Client: A phenylalanine sits on a strand in this site on a YbaK/aminoacyl-tRNA synthetase-associated domain-containing protein from Gracilibacteria bacterium. How does my 66-residue minibinder meet it?

Target: MTQAITDILDNLKIDYKIYCHKPTFRCDEARDVDIPGMRVKSLLLRNKKKTRFFMIVTTDEKKLDMNHLRKSLGESKLGFASPELMHELIALEPGHVSPYALINNEEKNIEVFFDTDIKGQPVGFHPLQNTQTIVTNLDNVERFLDFLGFEYAYLEI

Starting binder: MTKRERFLARVREKYPDQPGEPDDEGNFDRPDDSDYQLVVLFDDDTATLYIGYTSSDKPEIHRYRL

In silico complex, binder last:
Amino acid sequence: MTQAITDILDNLKIDYKIYCHKPTFRCDEARDVDIPGMRVKSLLLRNKKKTRFFMIVTTDEKKLDMNHLRKSLGESKLGFASPELMHELIALEPGHVSPYALINNEEKNIEVFFDTDIKGQPVGFHPLQNTQTIVTNLDNVERFLDFLGFEYAYLEI
Amino acid sequence: MTKRERFLARVREKYPDQPGEPDDEGNFDRPDDSDYQLVVLFDDDTATLYIGYTSSDKPEIHRYRL
């Protein structure tokens, strides 16, 4: 699974580093991992009708303002993707969401939004496993998304 | 009451700001100003409670025998 991600990164001549660590299942389990780059999180959301799906990427310390976000996205209500929906969209379990998971989104129906505060920064994301983190500049993650054929935008979160 | 119905009643008691019945994917209805989302999934004699937070991409996961 990680190999599919790194094969694409290598093909694009992207410079990255892989860090191996223990899996993180609880909010406080990752505090002793010394991985460089800006600490970020990725949440998979959906509208009330489950006809639009959103990957929101922001800094670890921020709490999503769901009312602000739904207005920015033009939706009356947002919810989290259930474990079942997440499995259908990206074939992953909760806690493994990252832009790299879009390799599994065959319908290409997830809209990606990055926080303006992380633009151009070194960032770490799981490569489909929560025991590894790939660190590279966000510009390179955008190139990965371009290769897959996903569009993305920046929002103030 | 079934074991599943008793479990759901206990969940509602512990998290009273997400009332009502979960949908066919196990989602409770999240009020617009709530910081979390509950999902309950049943499998035979077990239940799993997922709690997603606006502050984290790592949910709480609790498994129960019914």

Consultant: That is target F80, and binder Q37 and T54 rest against it. Binder V39, L41 and Y50 cover target P83, while acidic loop residues pair with target K50, K63 and K77. All structures and binding effects here come from computation, with nothing measured. Each edit changes the binder and is judged against the baseline, the best design so far.

Client: What does the first step, D32Q in a loop, do?

Consultant: It scores level with the baseline and is not kept. The aspartate only grazes target M66, N67 and K77, and the glutamine is similarly loose near N67, R70, S76 and K77. Removing the charge alone brings no evident benefit.

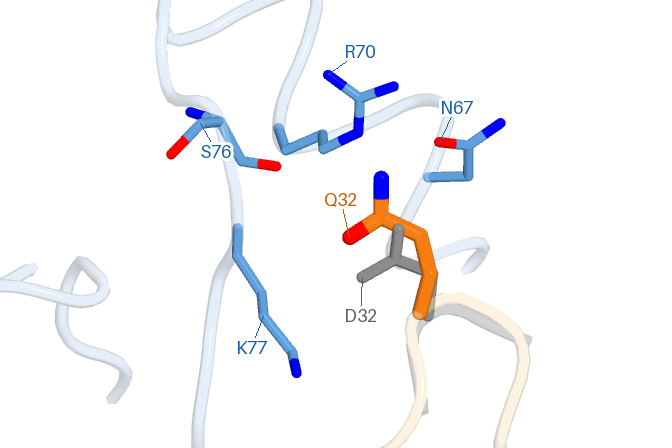
D32Q, with the old side chain in gray, the new in orange, and target N67, R70, S76 and K77 in blue. These views use one predicted model apiece and draw its polar contacts as dashes; the text goes by what most predictions agree on, which may be fewer bonds.

Client: And G52F, on the second strand?

Consultant: That scores far above the baseline and replaces it. Glycine hardly reaches target F80, whereas phenylalanine packs against F80, P83 and P94. The ring probably fills a vacant hydrophobic space, and aromatic faces suit both another phenylalanine and the rings of prolines. Binder Q37 also gains a hydrogen bond to the target backbone at F80.

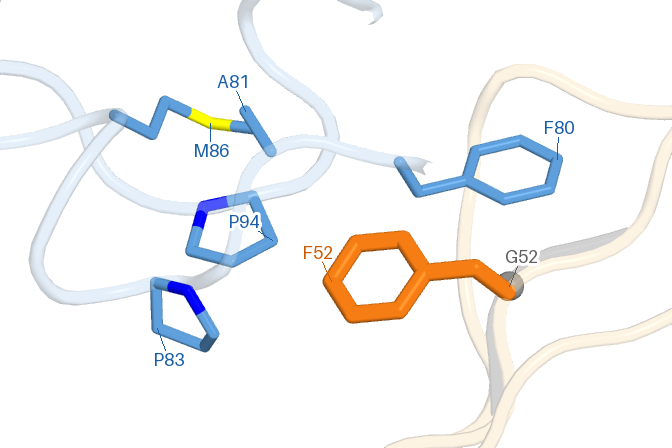
G52F among target F80, P83 and P94.

Client: What about R30F+D32Q?

Consultant: The pair scores above the baseline, so both edits carry forward. Binder R30 lies against target M66 and hydrogen-bonds with K77 and L78. F30 gives up those bonds and covers M66, G79 and F80. Binder Q32, where aspartate only brushes target K77, now settles against M66, R70, K77 and L78 and takes over the bond to the L78 backbone. Since D32Q alone is neutral earlier, the ring may help seat the glutamine, but their shares are not separated.

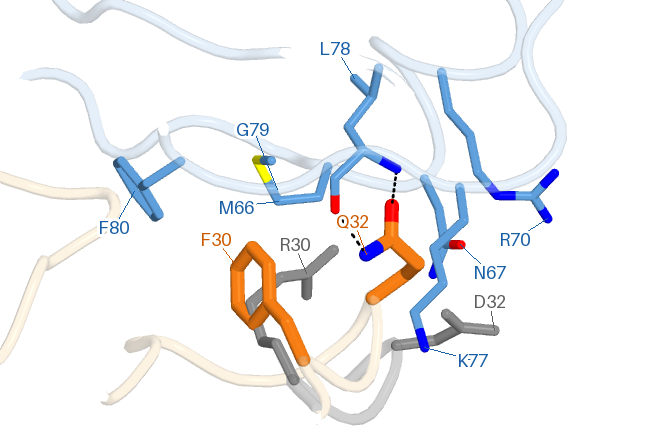
R30F+D32Q beside target M66, R70, K77, L78 and F80.

Client: How does the loop edit D57L fare?

Consultant: It scores below the baseline. Binder D57 leans on target K41 and hydrogen-bonds to the S42 backbone, while leucine trades both for contact with G95. Its side chain cannot hydrogen-bond, which probably makes it a poor fit for this polar spot. D57 stays.

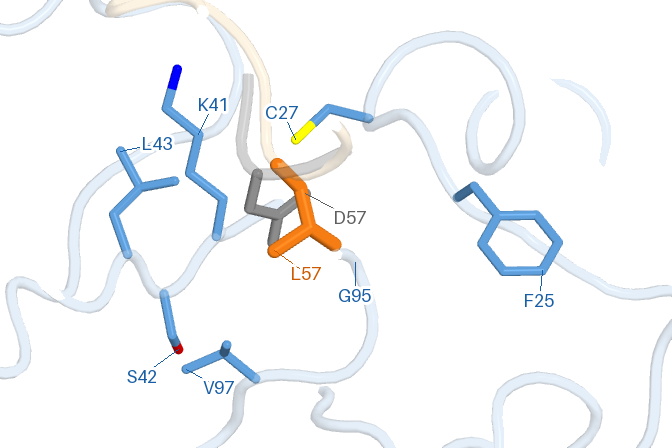
D57L near target K41, S42 and G95.

Client: Suppose the step is N27H+F52H?

Consultant: The design scores far below the baseline and is dropped. Binder H27 engages more than the asparagine does, bonding to the target's F80 backbone and touching S82. However, H52 retains only target F80, losing P83 and P94, and binder D23 loses its salt bridge to target K50. I suspect the smaller, more polar ring at 52, though neither edit is isolated.

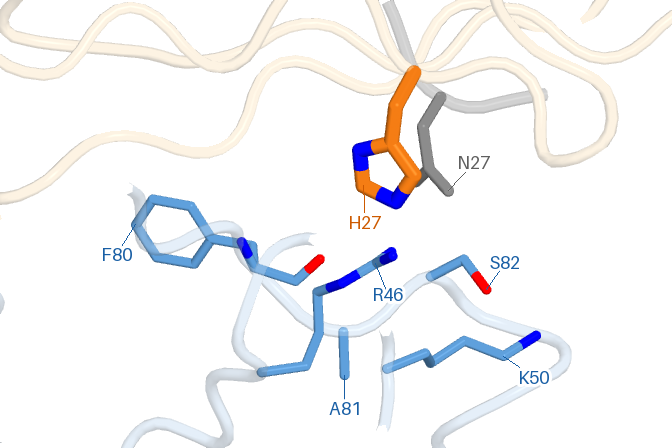
N27H with target R46, K50, F80 and S82.

Client: Where does D35Q+Q37K land?

Consultant: Far below the baseline, so both are discarded. Binder D35 forms a salt bridge with target K63, and Q37, on the first strand, packs against target F80 and bonds to its backbone. The edited binder cannot be placed reliably, so its new contacts are unknown. A shift toward positive charge may be unwelcome on this lysine-rich surface.

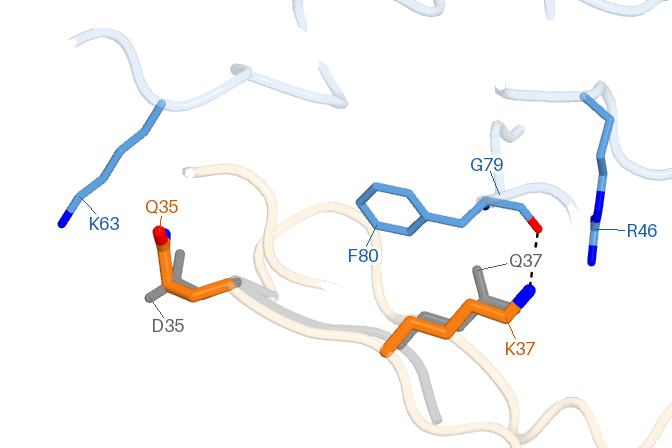
D35Q+Q37K with target R46, K63, G79 and F80.

Client: What happens with N27S?

Consultant: It scores above the baseline and is adopted. In this loop, asparagine skims target R46, K50, F80 and S82, and serine only skims R46 and S82, so direct contacts don't explain the gain. Nearby, binder D24 gains a salt bridge with target K50 and binder E25 settles against S82. The smaller residue may let the acidic loop sit better.

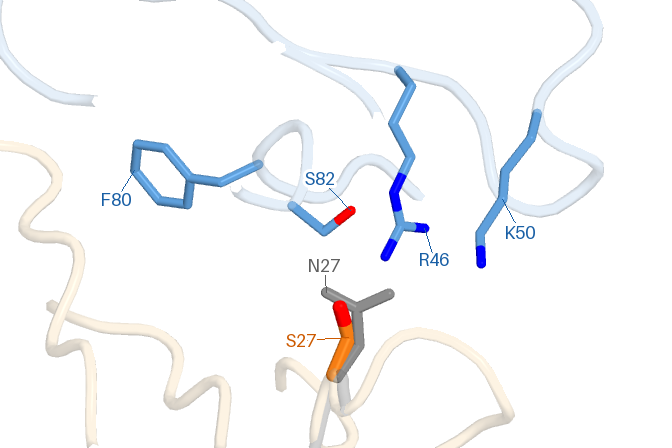
N27S near target R46, K50, F80 and S82.

Client: And T54F+D57W, both in a loop?

Consultant: Together they score far below the baseline, which stands. F54 keeps the threonine's backbone hydrogen bond with target L64 but stops packing against it. W57 spreads over target T24, F25, R26, C27, K41 and G95, yet loses the aspartate's bond to S42. Meanwhile binder F30 leaves target M66 and F80, and binder Q32 leaves M66. The added bulk seems to gain surface at the expense of the existing fit.

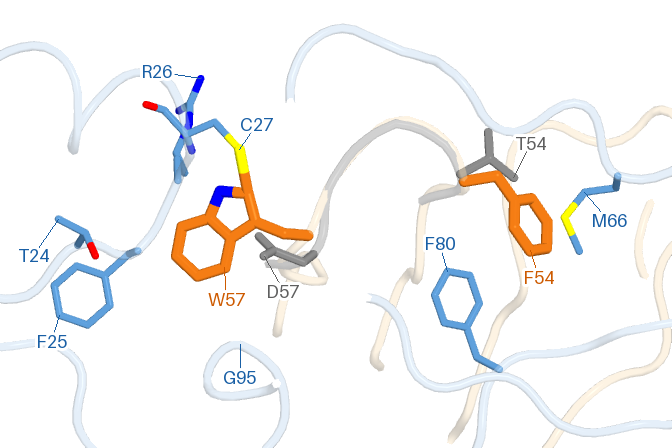
T54F+D57W with target T24, F25, R26, C27, M66, F80 and G95.

Client: Does V39Y, on the first strand, change anything?

Consultant: It scores about even, so valine remains. V39 touches target P83, while tyrosine extends to A81 and S82 and hydrogen-bonds to R46 and the F80 and S82 backbone. Binder D24 loses its bridge to target K50. That loss, or the cost of stripping water from polar groups, may cancel the new bonds.

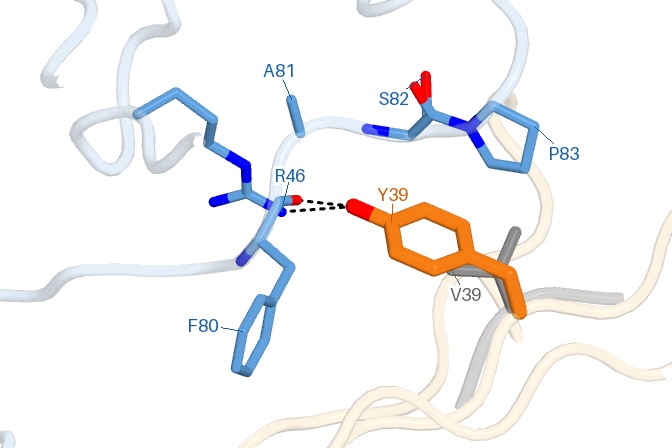
V39Y beside target R46, F80, A81, S82 and P83.

Client: How about Q32F?

Consultant: That one scores below the baseline and is set aside. Glutamine fits among target M66, R70, K77 and L78 and bonds to the L78 backbone, but the ring holds only R70. Binder T54 also slips off target F80. The position appears to suit a flexible side chain with a polar tip.

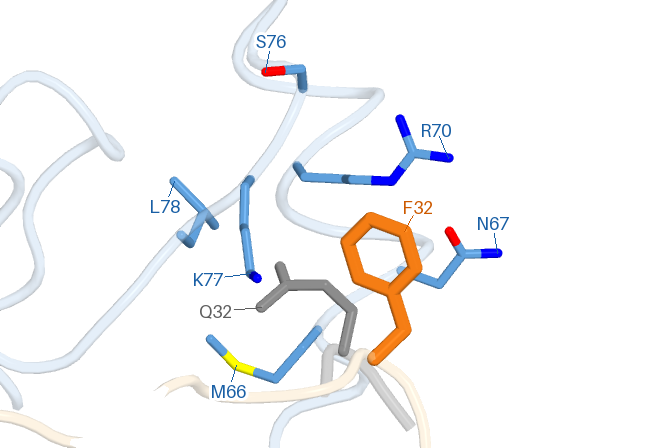
Q32F with target M66, R70, K77 and L78.

Client: What comes of L41I, on the first strand?

Consultant: The score is essentially unchanged, and L41 is retained. Leucine rests on target P83, whereas isoleucine makes no lasting contact. That suggests this particular contact contributes little.

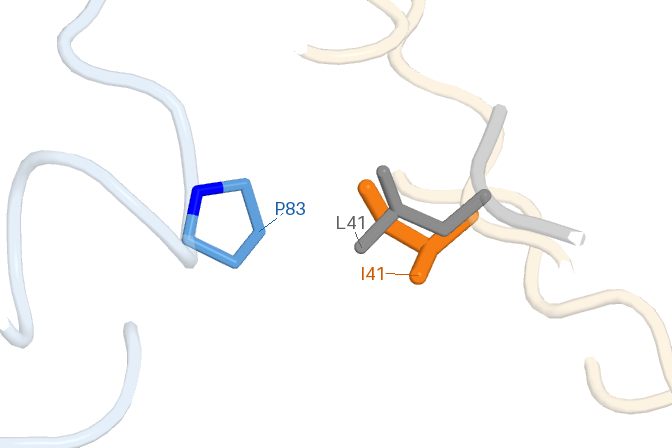
L41I next to target P83.

Client: And the step Q32I+D33S?

Consultant: It scores below the baseline, so neither edit is kept. I32 touches only target N67, giving up the glutamine's packing and its bond to L78. Binder D33 merely grazes target N67, and serine has no stable partner. The loss at 32 is the likelier cause, in line with Q32F, though D33S may contribute.

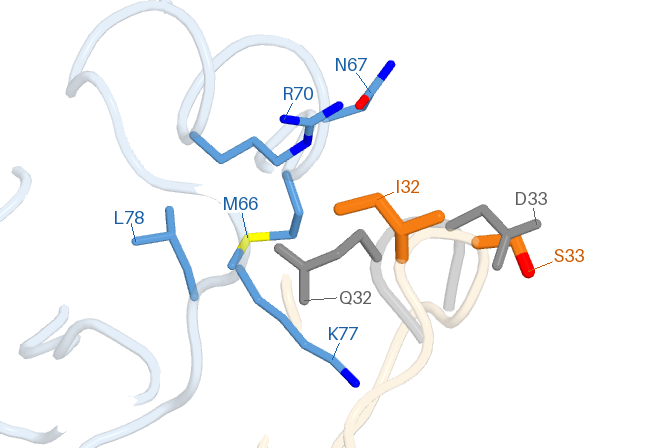
Q32I+D33S near target M66, N67, R70 and L78.

Client: What does the loop edit S55Q give?

Consultant: A score on a par with the baseline, which keeps its serine. Both residues bond through their backbone to target K41 and lie against K63. Glutamine adds a hydrogen bond to the target's E61 backbone, perhaps worth no more than the cost of fixing a longer side chain in place.

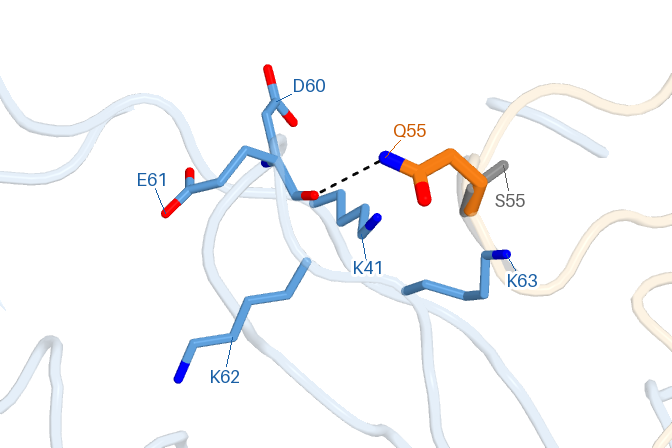
S55Q with target K41, E61 and K63.

Client: How does Q32W+K58G compare?

Consultant: It scores far below the baseline and is rejected. Tryptophan, like isoleucine, swaps the glutamine's contacts for target N67. Binder K58 lies against target T24 and F25, while glycine only brushes that region and may loosen the loop. Binder F52 also loses target P94. Either edit, or both, could be responsible.

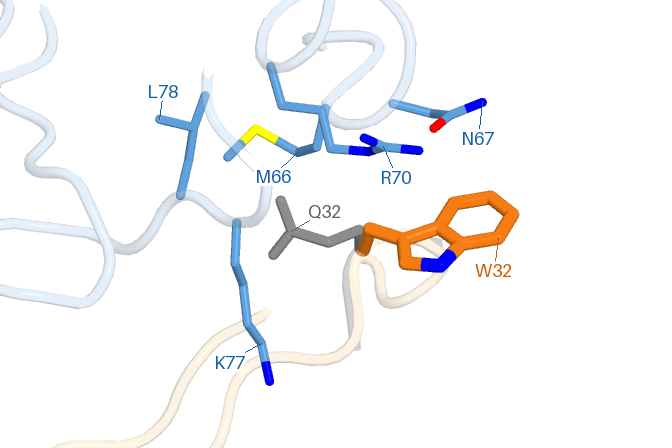
Q32W beside target M66, N67, R70, K77 and L78.

Client: What about E25D?

Consultant: The two designs score alike, and E25 stays. The shorter aspartate no longer packs against target K50, but keeps the salt bridge to it and the hydrogen bond to S82. The acidic group apparently matters more than the length of its tether.

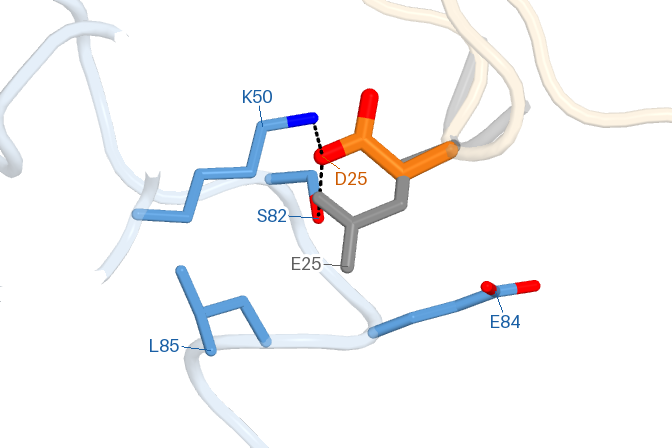
E25D near target K50, S82 and E84.

Client: And D29L+F52G?

Consultant: This pair scores far below the baseline and goes no further. L29 exchanges a salt bridge with target K77 for packing against K48 and K77. G52 gives up target P83 and P94 and scarcely reaches F80, while binder Q32 and T54 lose packing too. Given the earlier effect of G52F alone, removing the ring probably explains much of the drop.

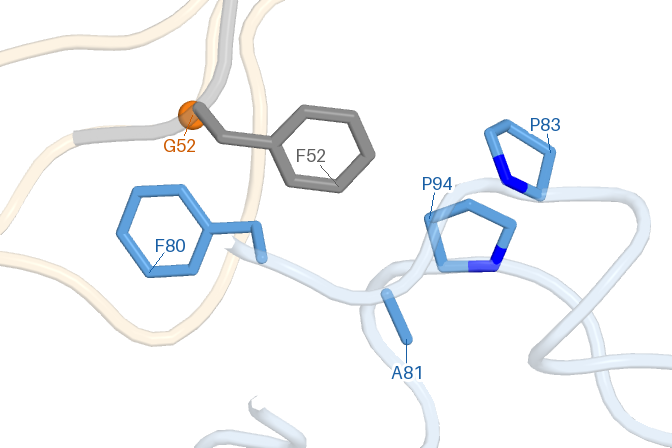
F52G with target F80, P83 and P94.

Client: What is the outcome of E25I+D35Y?

Consultant: It scores far below the baseline, so both acids remain. Isoleucine loses the glutamate's salt bridge to target K50 and hydrogen bond to S82, only skimming S82 and E84. Tyrosine loses the aspartate's bridge to target K63 and finds no steady replacement. Binder D24 parts from K50 as well. Lost charge pairing is a plausible cause, though it can't be assigned to either edit.

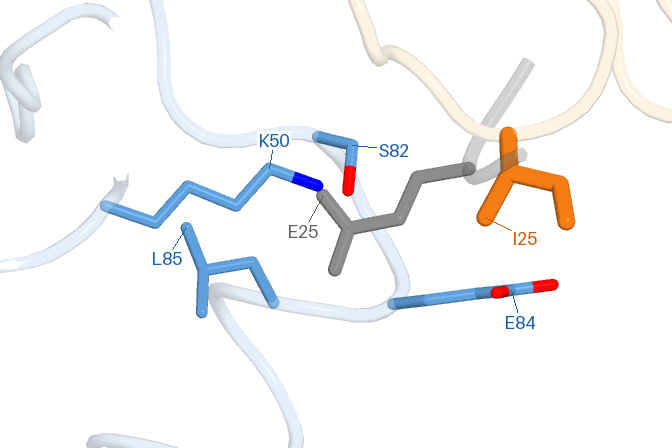
E25I beside target K50, S82 and E84.

Client: Which design is best overall?

Consultant: The one carrying N27S+R30F+D32Q+G52F. It scores far above the start, and its interface is predicted with confidence.

Final binder: MTKRERFLARVREKYPDQPGEPDDEGSFDFPQDSDYQLVVLFDDDTATLYIFYTSSDKPEIHRYRL

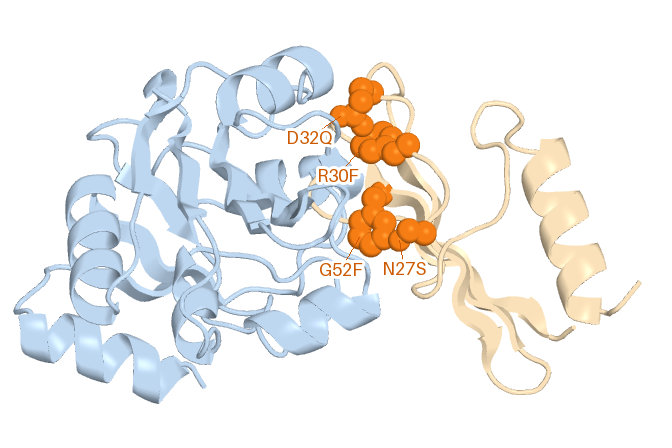
The final complex, with the target in pale blue, the binder in pale orange, and side chains that differ from the start as orange spheres.

Client: So what does this target want from a binder?

Consultant: The predictions favor a hydrophobic center around target F80. The clearest case is phenylalanine at binder position 52, spanning target F80, P83 and P94. Binder F30 covers target M66, G79 and F80, supported by a glutamine at 32 that bonds to the target's L78 backbone.

Around that center, they favor polar partners: an acid of either length at binder 25 for target K50, aspartate at 57 by target K41 and S42, and a small serine at 27. Binder D29 and D35 pair with target K77 and K63, and binder Q37 and T54 flank F80. These look worth keeping, although the evidence comes only from paired edits.

The predictions argue against shrinking the ring at 52, placing hydrophobic side chains at 32 or 57, and removing acids that face lysines. Binder positions 39, 41 and 55 tolerate the edits tried, but extra contacts alone do not ensure stronger predicted binding.